The target is a DUF86 domain-containing protein from Methanocorpusculum: MKSEYIYLDHMLQRCEKIRKITSSVKKEAFFLDEDKLDLVVHSLEIIGEATTHISKEFKKEHDEIPWQEIKDFRNVMFHQYFRIDPEVVWTVANTDIEDLYVFLIRILNKDEI

The starting design is a 74-residue minibinder: SEAERRRRNADLLRRLQEIAREIAEERRRSSSGRSARRERFSSFRIGAIHLILAAQGRPFTDEEIRAELERALQ

Structure prediction before any mutation:
Amino acid sequence: MKSEYIYLDHMLQRCEKIRKITSSVKKEAFFLDEDKLDLVVHSLEIIGEATTHISKEFKKEHDEIPWQEIKDFRNVMFHQYFRIDPEVVWTVANTDIEDLYVFLIRILNKDEI
Amino acid sequence: SEAERRRRNADLLRRLQEIAREIAEERRRSSSGRSARRERFSSFRIGAIHLILAAQGRPFTDEEIRAELERALQ
């Protein structure tokens, strides 16, 4: 197994965690649930950090994943964590994280994880 | 007020999303055979721009918002 696949698997596990959290509540309830917000933010940070361990060559091969945007978003969250808007977190969790989950499943299943 | 700040930030996010869709549509219409993904804004990018602009604590015009989005495409 290529070393990148360990980090892809970590990203997939975090996507699964985010999906479980956001599917368990309505948007309005999510905005009032500081613990769930913190868990999703933490999972997004882990996903962003994992992208730094993926080679440039792998990223070119799988450019359906917005590698740089994921990293940049994590960096902004890290520097502004007391100002994180729950609406932004909810939007990311319910749009691009779903896409990322599908892409990671395809990549990892192709190599028989 | 806090309510005004929340409304301003929510409005900013909505406007960022709308203008991003407009830019992507304009680029798709002007380009032949290019990937639509290269002309789209991910929610990660829109979210990052929103967090940065919202931290400045002031309203932004549609022109300023568009300029930020177009700069991100360079």

The site is a hydrophobic patch formed by target Ile70, Phe73, Val76, Ile84, Val88, Val92 and Ile97, bordered by the acidic Glu69, Asp85, Glu87 and Asp96. The binder covers it mainly with its second helix, using Ser43, Phe44, Arg45, Ala48, His50, Leu51 and Ile52, while Leu13 reaches in from the first helix.

All structures and changes in binding here are computed, not measured in the lab. Each round mutates the baseline, meaning the best binder so far.

Round 1 sets arginine 37 to asparagine, serine 43 to leucine and phenylalanine 44 to isoleucine against the baseline: predicted binding is far weaker. The variant has no reliable placement. Leucine cannot supply serine's side-chain hydrogen bonds to target Thr95 and Asp96, and isoleucine probably fills the space by target Ile70 and Val92 less well than a ring.

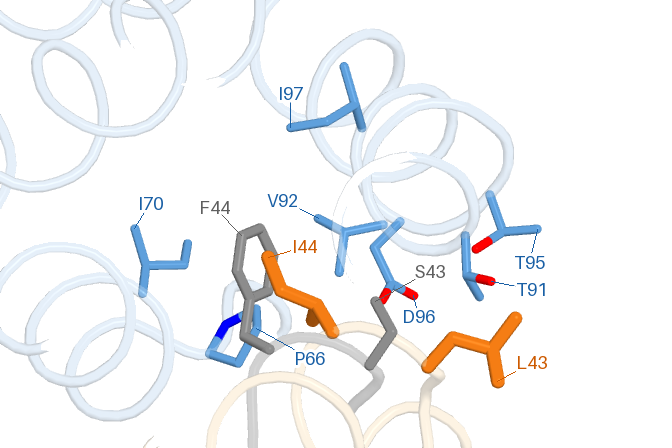
Phenylalanine 44 to isoleucine and serine 43 to leucine, with old side chains gray, new ones orange, and target residues including Ile70, Val92 and Asp96 blue. Here and below, any dashes link polar atoms that lie close in one sampled model; the text follows the consensus of the predictions, so the two can differ.

In round 2, mutating arginine 45 to histidine, glycine 47 to aspartate and isoleucine 52 to serine severely compromises predicted affinity. No dependable pose emerges. Likely costs include Arg45's salt bridge to target Glu69, Ile52's packing against target Val76, and a new charge beside the hydrophobic patch.

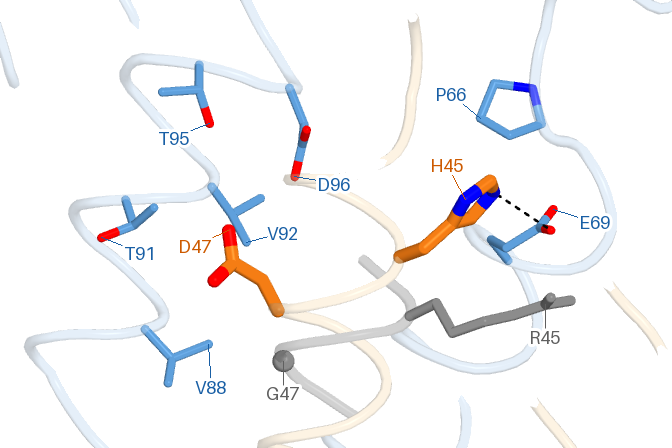
Glycine 47 to aspartate and arginine 45 to histidine, near target Glu69 and Val88.

In round 3, changing arginine 37 to serine, serine 43 to threonine and isoleucine 52 to valine lowers modelled binding. Thr43 keeps the hydrogen bonds to target Thr95 and Asp96, Val52 still meets target Val76, and position 37 stays out of the interface. The contacts do not explain the loss.

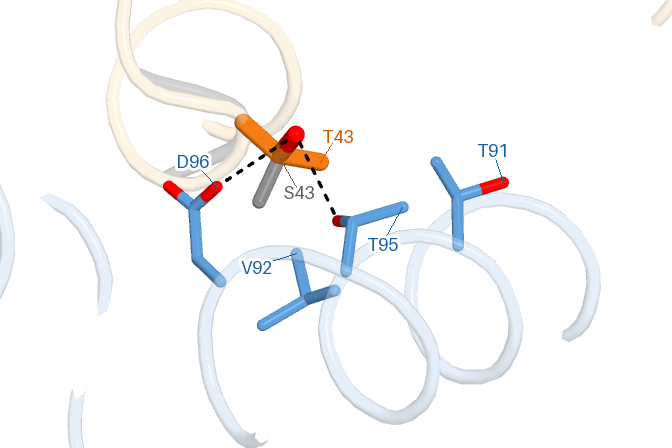
Serine 43 to threonine, near target Thr91, Thr95 and Asp96.

Round 4 examines serine 43 to proline, histidine 50 to arginine and leucine 51 to methionine, and the result is a large predicted loss. Arg50 adds a salt bridge to target Asp85, and Met51 trades target Ile84 for Phe73. Proline, lacking both a hydroxyl and a backbone NH, gives up position 43's hydrogen bonds, which is the likeliest cost.

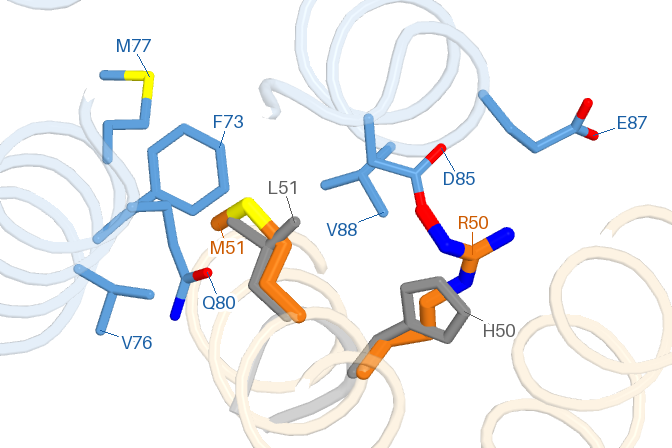
Leucine 51 to methionine and histidine 50 to arginine, near target Phe73, Val76 and Asp85.

Round 5 compares glycine 47 to lysine, leucine 51 to isoleucine and isoleucine 52 to valine with the baseline: predicted binding is weaker. Gly47 only grazes the patch, whereas Lys47 presses against it and pairs with target Asp96. Ile51 and Val52 keep hold of target Val76, but the binder shifts and its Leu13 loses contact. A long side chain at 47 may stop the helix from sitting close.

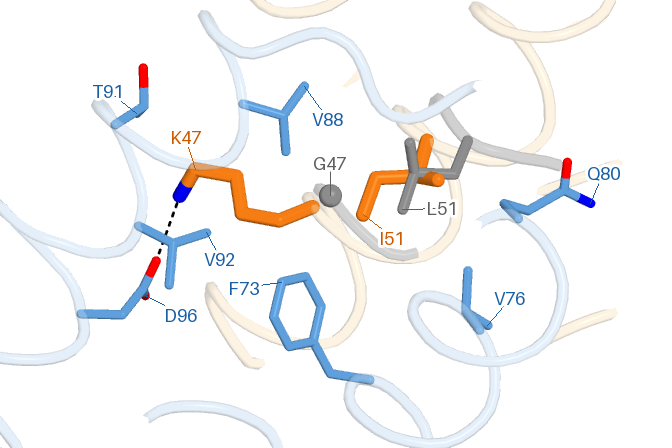
Leucine 51 to isoleucine and glycine 47 to lysine, near target Phe73, Val76 and Asp96.

In round 6, mutating arginine 37 to tyrosine, serine 42 to lysine and alanine 48 to phenylalanine compromises predicted affinity. The binder docks differently, and position 42 leaves target Pro66. Position 48 moves from target Phe73 and Val76 to the pocket that binder Phe44 fills in the baseline, suggesting that a ring fits poorly in alanine's place.

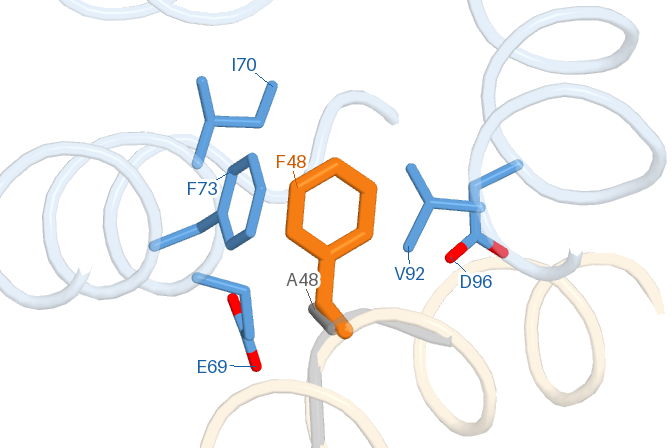
Alanine 48 to phenylalanine near target Ile70 and Val92, with the old binder overlaid on the new pose.

In round 7, changing arginine 37 to histidine, alanine 48 to leucine and isoleucine 52 to valine keeps modelled binding steady. Leu48 retains target Phe73 and Val76 and adds Asp72, while the shorter Val52 slips away from target Val76. Position 48 apparently has room for leucine, but the baseline stays.

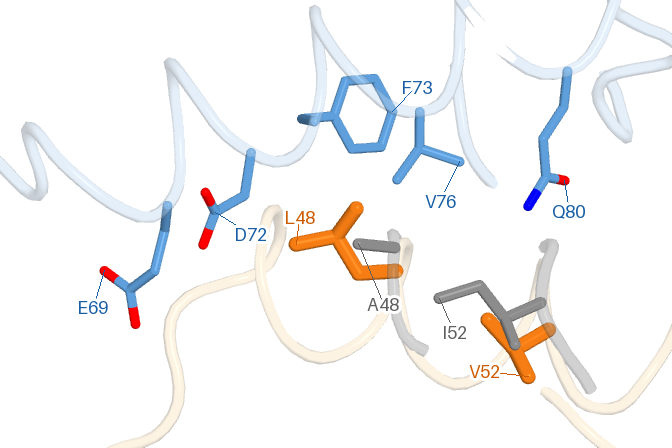
Alanine 48 to leucine and isoleucine 52 to valine, near target Asp72, Phe73 and Val76.

Round 8 tests phenylalanine 44 to tyrosine, histidine 50 to methionine and leucine 51 to tyrosine, and the result is a large computed loss. These positions lose target Ile97, Val88 and Ile84, respectively, although Tyr51 hydrogen-bonds to the backbone of target Asp85. Tyr44 stays in the hydrophobic pocket, where its hydroxyl may be costly to bury.

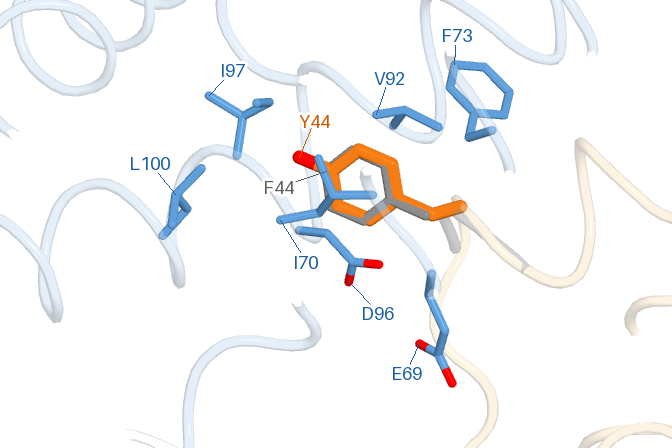
Phenylalanine 44 to tyrosine, near target Ile70, Phe73 and Ile97.

Round 9 sets asparagine 9 to methionine, serine 43 to aspartate and glycine 47 to leucine against the baseline: predicted binding is far weaker. The pose is too uncertain to read. Asp43 would replace a hydrogen-bond donor with a like charge beside target Asp96, and Leu47 may crowd target Phe73 and Val88.

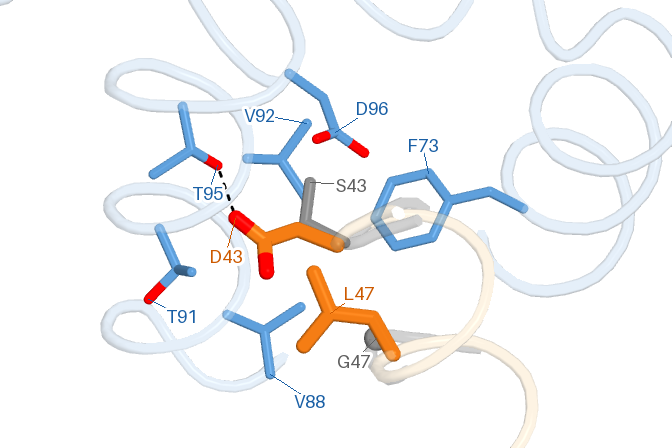
Serine 43 to aspartate and glycine 47 to leucine, near target Phe73, Val88 and Asp96.

In round 10, mutating isoleucine 19 to threonine, isoleucine 23 to valine and leucine 51 to methionine boosts predicted affinity. Met51 keeps leucine's contacts with target Val76 and Ile84 and adds Phe73 and Met77, while binder Ser42 gains a hydrogen bond to target Glu69. Positions 19 and 23 make no lasting contact, so flexible methionine settling into the patch is the likeliest cause, though it is not tested alone. All three mutations enter the baseline.

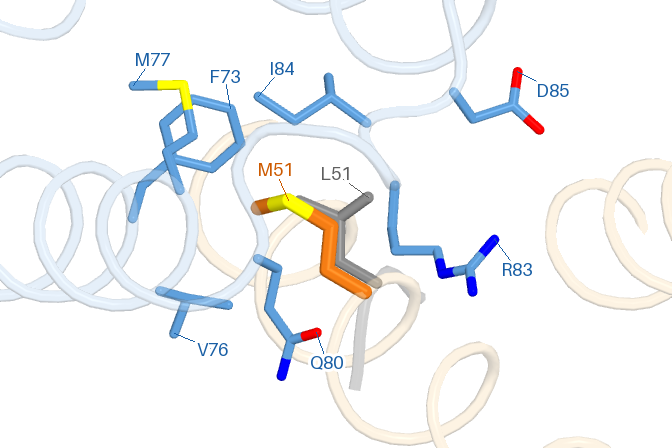
Leucine 51 to methionine, near target Phe73, Val76, Met77 and Ile84.

In round 11, changing glutamine 17 to glutamate, serine 42 to asparagine and serine 43 to arginine lowers modelled binding. Asn42 loses the hydrogen bond to target Glu69. Arg43 keeps the backbone bond to target Asp96 but forms no salt bridge to replace serine's side-chain bonds. Small hydroxyl groups seem better suited here.

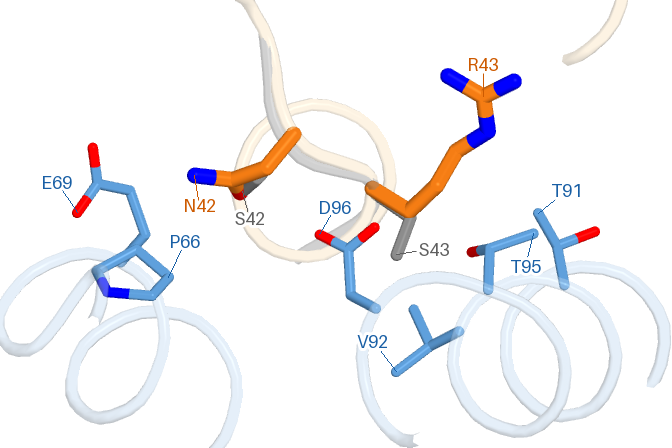
Serine 43 to arginine and serine 42 to asparagine, near target Glu69, Thr95 and Asp96.

Round 12 examines arginine 40 to lysine, phenylalanine 44 to isoleucine and glycine 47 to glutamine, and the result is a large predicted loss. The binder finds no convincing position. Arg40 has no regular partner to lose, so suspicion falls on removing the ring at 44 and adding polar bulk at 47.

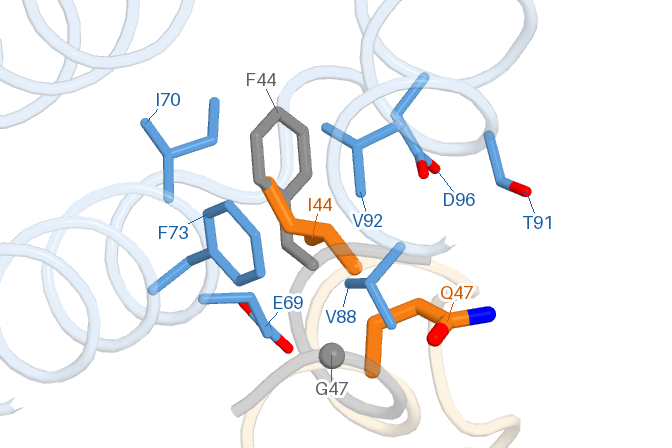
Phenylalanine 44 to isoleucine and glycine 47 to glutamine, near target Ile70, Phe73 and Val92.

Round 13 compares leucine 13 to lysine, phenylalanine 44 to proline and arginine 45 to methionine with the baseline: predicted binding is far weaker. Again the pose is unresolved. Proline probably leaves Phe44's pocket largely empty, and methionine cannot keep Arg45's salt bridges to target Glu69 and Asp72.

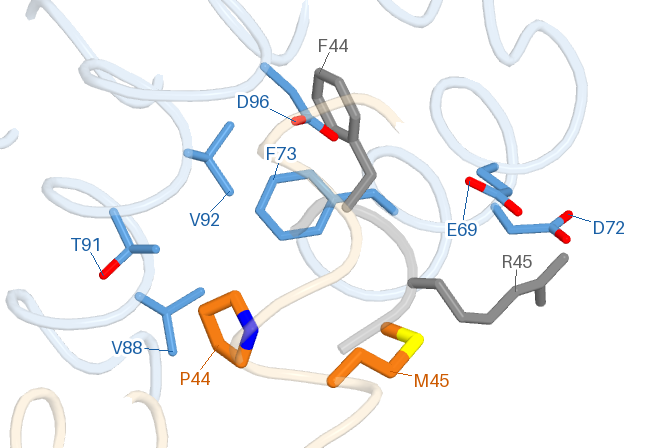
Phenylalanine 44 to proline and arginine 45 to methionine near target Glu69 and Phe73, with the variant overlaid on the earlier pose.

In round 14, mutating leucine 12 to methionine, arginine 45 to leucine and histidine 50 to arginine greatly boosts predicted affinity. Position 12, previously outside the interface, now rests against target Val76 and His79. Leu45 still touches target Glu69 without a salt bridge, and Arg50 pairs with target Glu87 while keeping Val88.

The pose also shifts. Binder Leu13 lets go, but Arg8, Leu16 and Thr19 meet target His79, Asp72 and Gln68, respectively. This broader use of the first helix plausibly explains the gain, though no single mutation can be credited. All three join the baseline. Arg50 and Met51 also appear in the losing round 4, so a poor variant need not condemn each of its mutations.

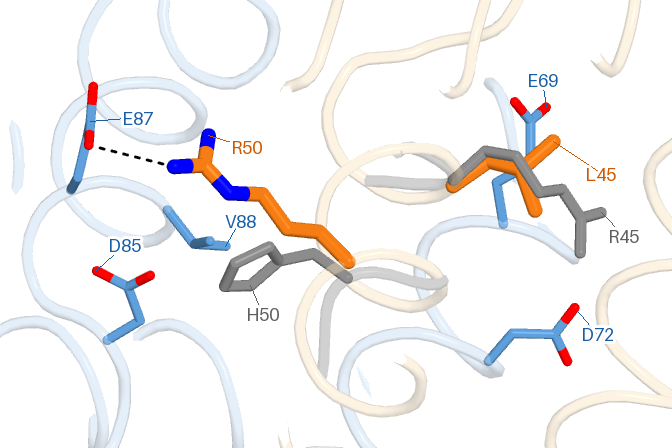
Histidine 50 to arginine and arginine 45 to leucine, near target Glu69, Glu87 and Val88.

In round 15, changing alanine 36 to asparagine, serine 43 to leucine and alanine 48 to lysine sharply lowers modelled binding. Lys48 gains a salt bridge to target Asp72, but Leu43 loses the side-chain bonds to target Thr95 and Asp96. The binder also moves, undoing the contacts of its Arg8 and Met12. The new charge pair apparently cannot compensate.

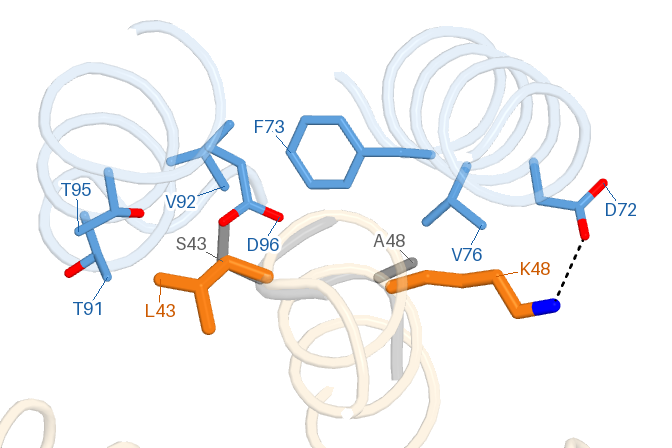
Serine 43 to leucine and alanine 48 to lysine, near target Asp72, Thr95 and Asp96.

Round 16 tests arginine 8 to phenylalanine, asparagine 9 to isoleucine and serine 35 to arginine, and the result is predicted parity with the baseline. Phe8 and Ile9 reach target Tyr81 and Phe82, and Arg35 meets target Glu64. Binder Arg38, however, loses its salt bridge to target Glu69. The effects may cancel, and none of the mutations is kept.

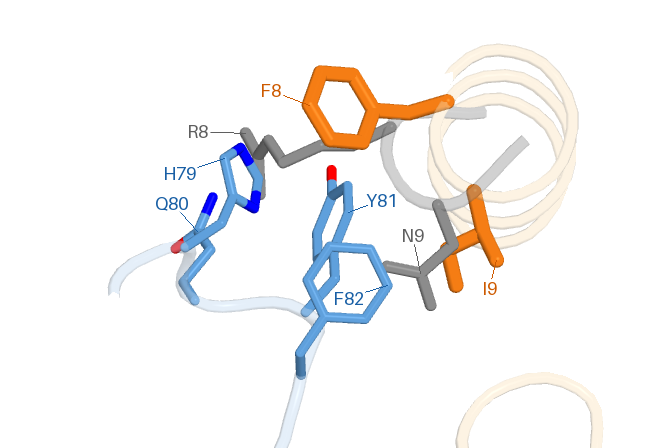
Arginine 8 to phenylalanine and asparagine 9 to isoleucine, near target His79, Tyr81 and Phe82.

Round 17 sets serine 31 to glycine, serine 35 to arginine and phenylalanine 41 to tyrosine against the baseline: predicted binding is about equivalent. Positions 31 and 41 make little or no contact either way. Arg35 gains a salt bridge to target Asp63 as binder Arg38 loses its own to target Glu69, seemingly an even trade. The baseline stays.

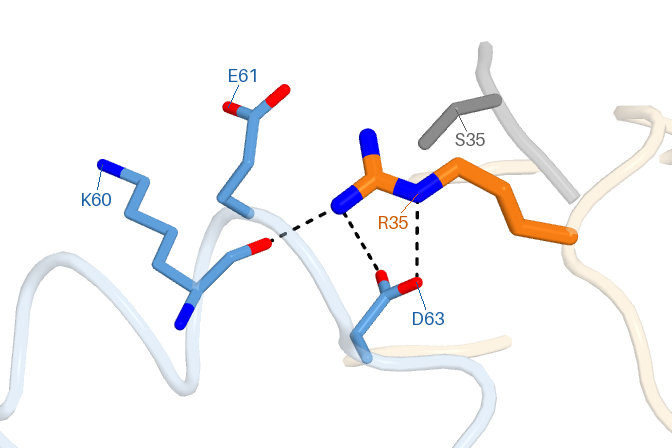
Serine 35 to arginine near target Asp63, with the old binder overlaid on the new pose.

In round 18, mutating arginine 8 to phenylalanine, arginine 37 to serine and isoleucine 52 to valine spares predicted affinity. Phe8 adds target Tyr81 and Phe82, Val52 also reaches Phe82, and binder Met12 loses target His79. The extra packing on this target loop brings no evident benefit, so the baseline is unchanged.

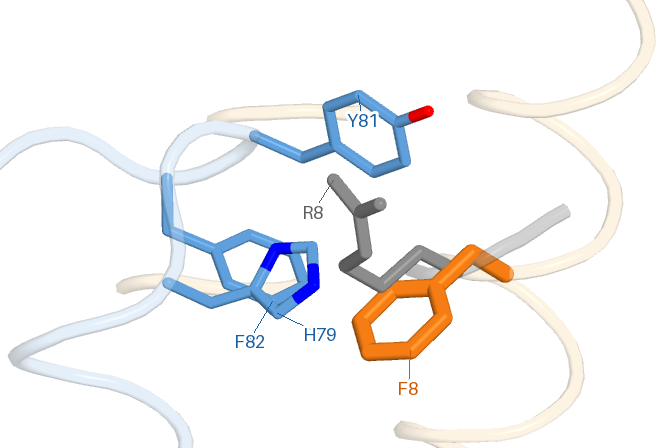
Arginine 8 to phenylalanine, near target His79, Tyr81 and Phe82.

In round 19, changing glutamate 26 to aspartate, arginine 38 to glutamate and phenylalanine 44 to glutamine sharply lowers modelled binding. No trustworthy pose remains. Glu38 would turn attraction to target Glu69 into repulsion, and Gln44 would put a polar amide in the hydrophobic pocket.

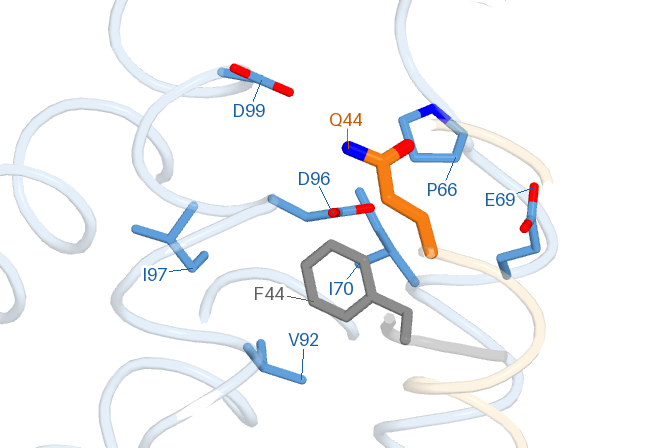
Phenylalanine 44 to glutamine near target Ile70, Val92 and Ile97, with the variant overlaid on the earlier pose.

The best design comes from round 14, retains the round 10 mutations, and is predicted to bind far better than the start: SEAERRRRNADMLRRLQETAREVAEERRRSSSGRSARRERFSSFLIGAIRMILAAQGRPFTDEEIRAELERALQ

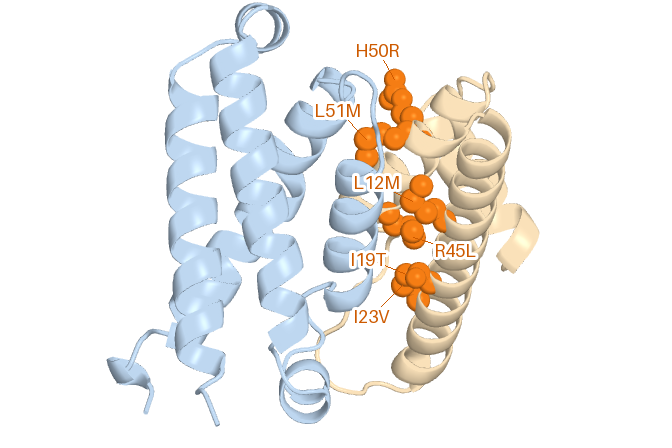
The final complex, with the target pale blue, the binder pale orange, and side chains that differ from the start as orange spheres.

The predictions favor a binder anchored by Phe44, in the pocket lined by target Ile70, Phe73, Val92 and Ile97, and by Ser43, hydrogen-bonded to target Thr95 and Asp96. Along the same helix they favor glycine at 47, alanine or leucine at 48, methionine at 51 and an aliphatic residue at 52. Around this core, the best design pairs Arg38 and Ser42 with target Glu69 and Arg50 with target Glu87. It has leucine at 45 and lays its first helix, including Met12, against the target.

The changes to avoid are replacements of binder Ser43, Phe44 or Gly47. Every variant carrying one is predicted to bind worse, although each carries other mutations too. A ring or charge at 48 and acidic residues facing the target's acidic border also look unfavorable, and a new salt bridge seems worth little if it disturbs the core.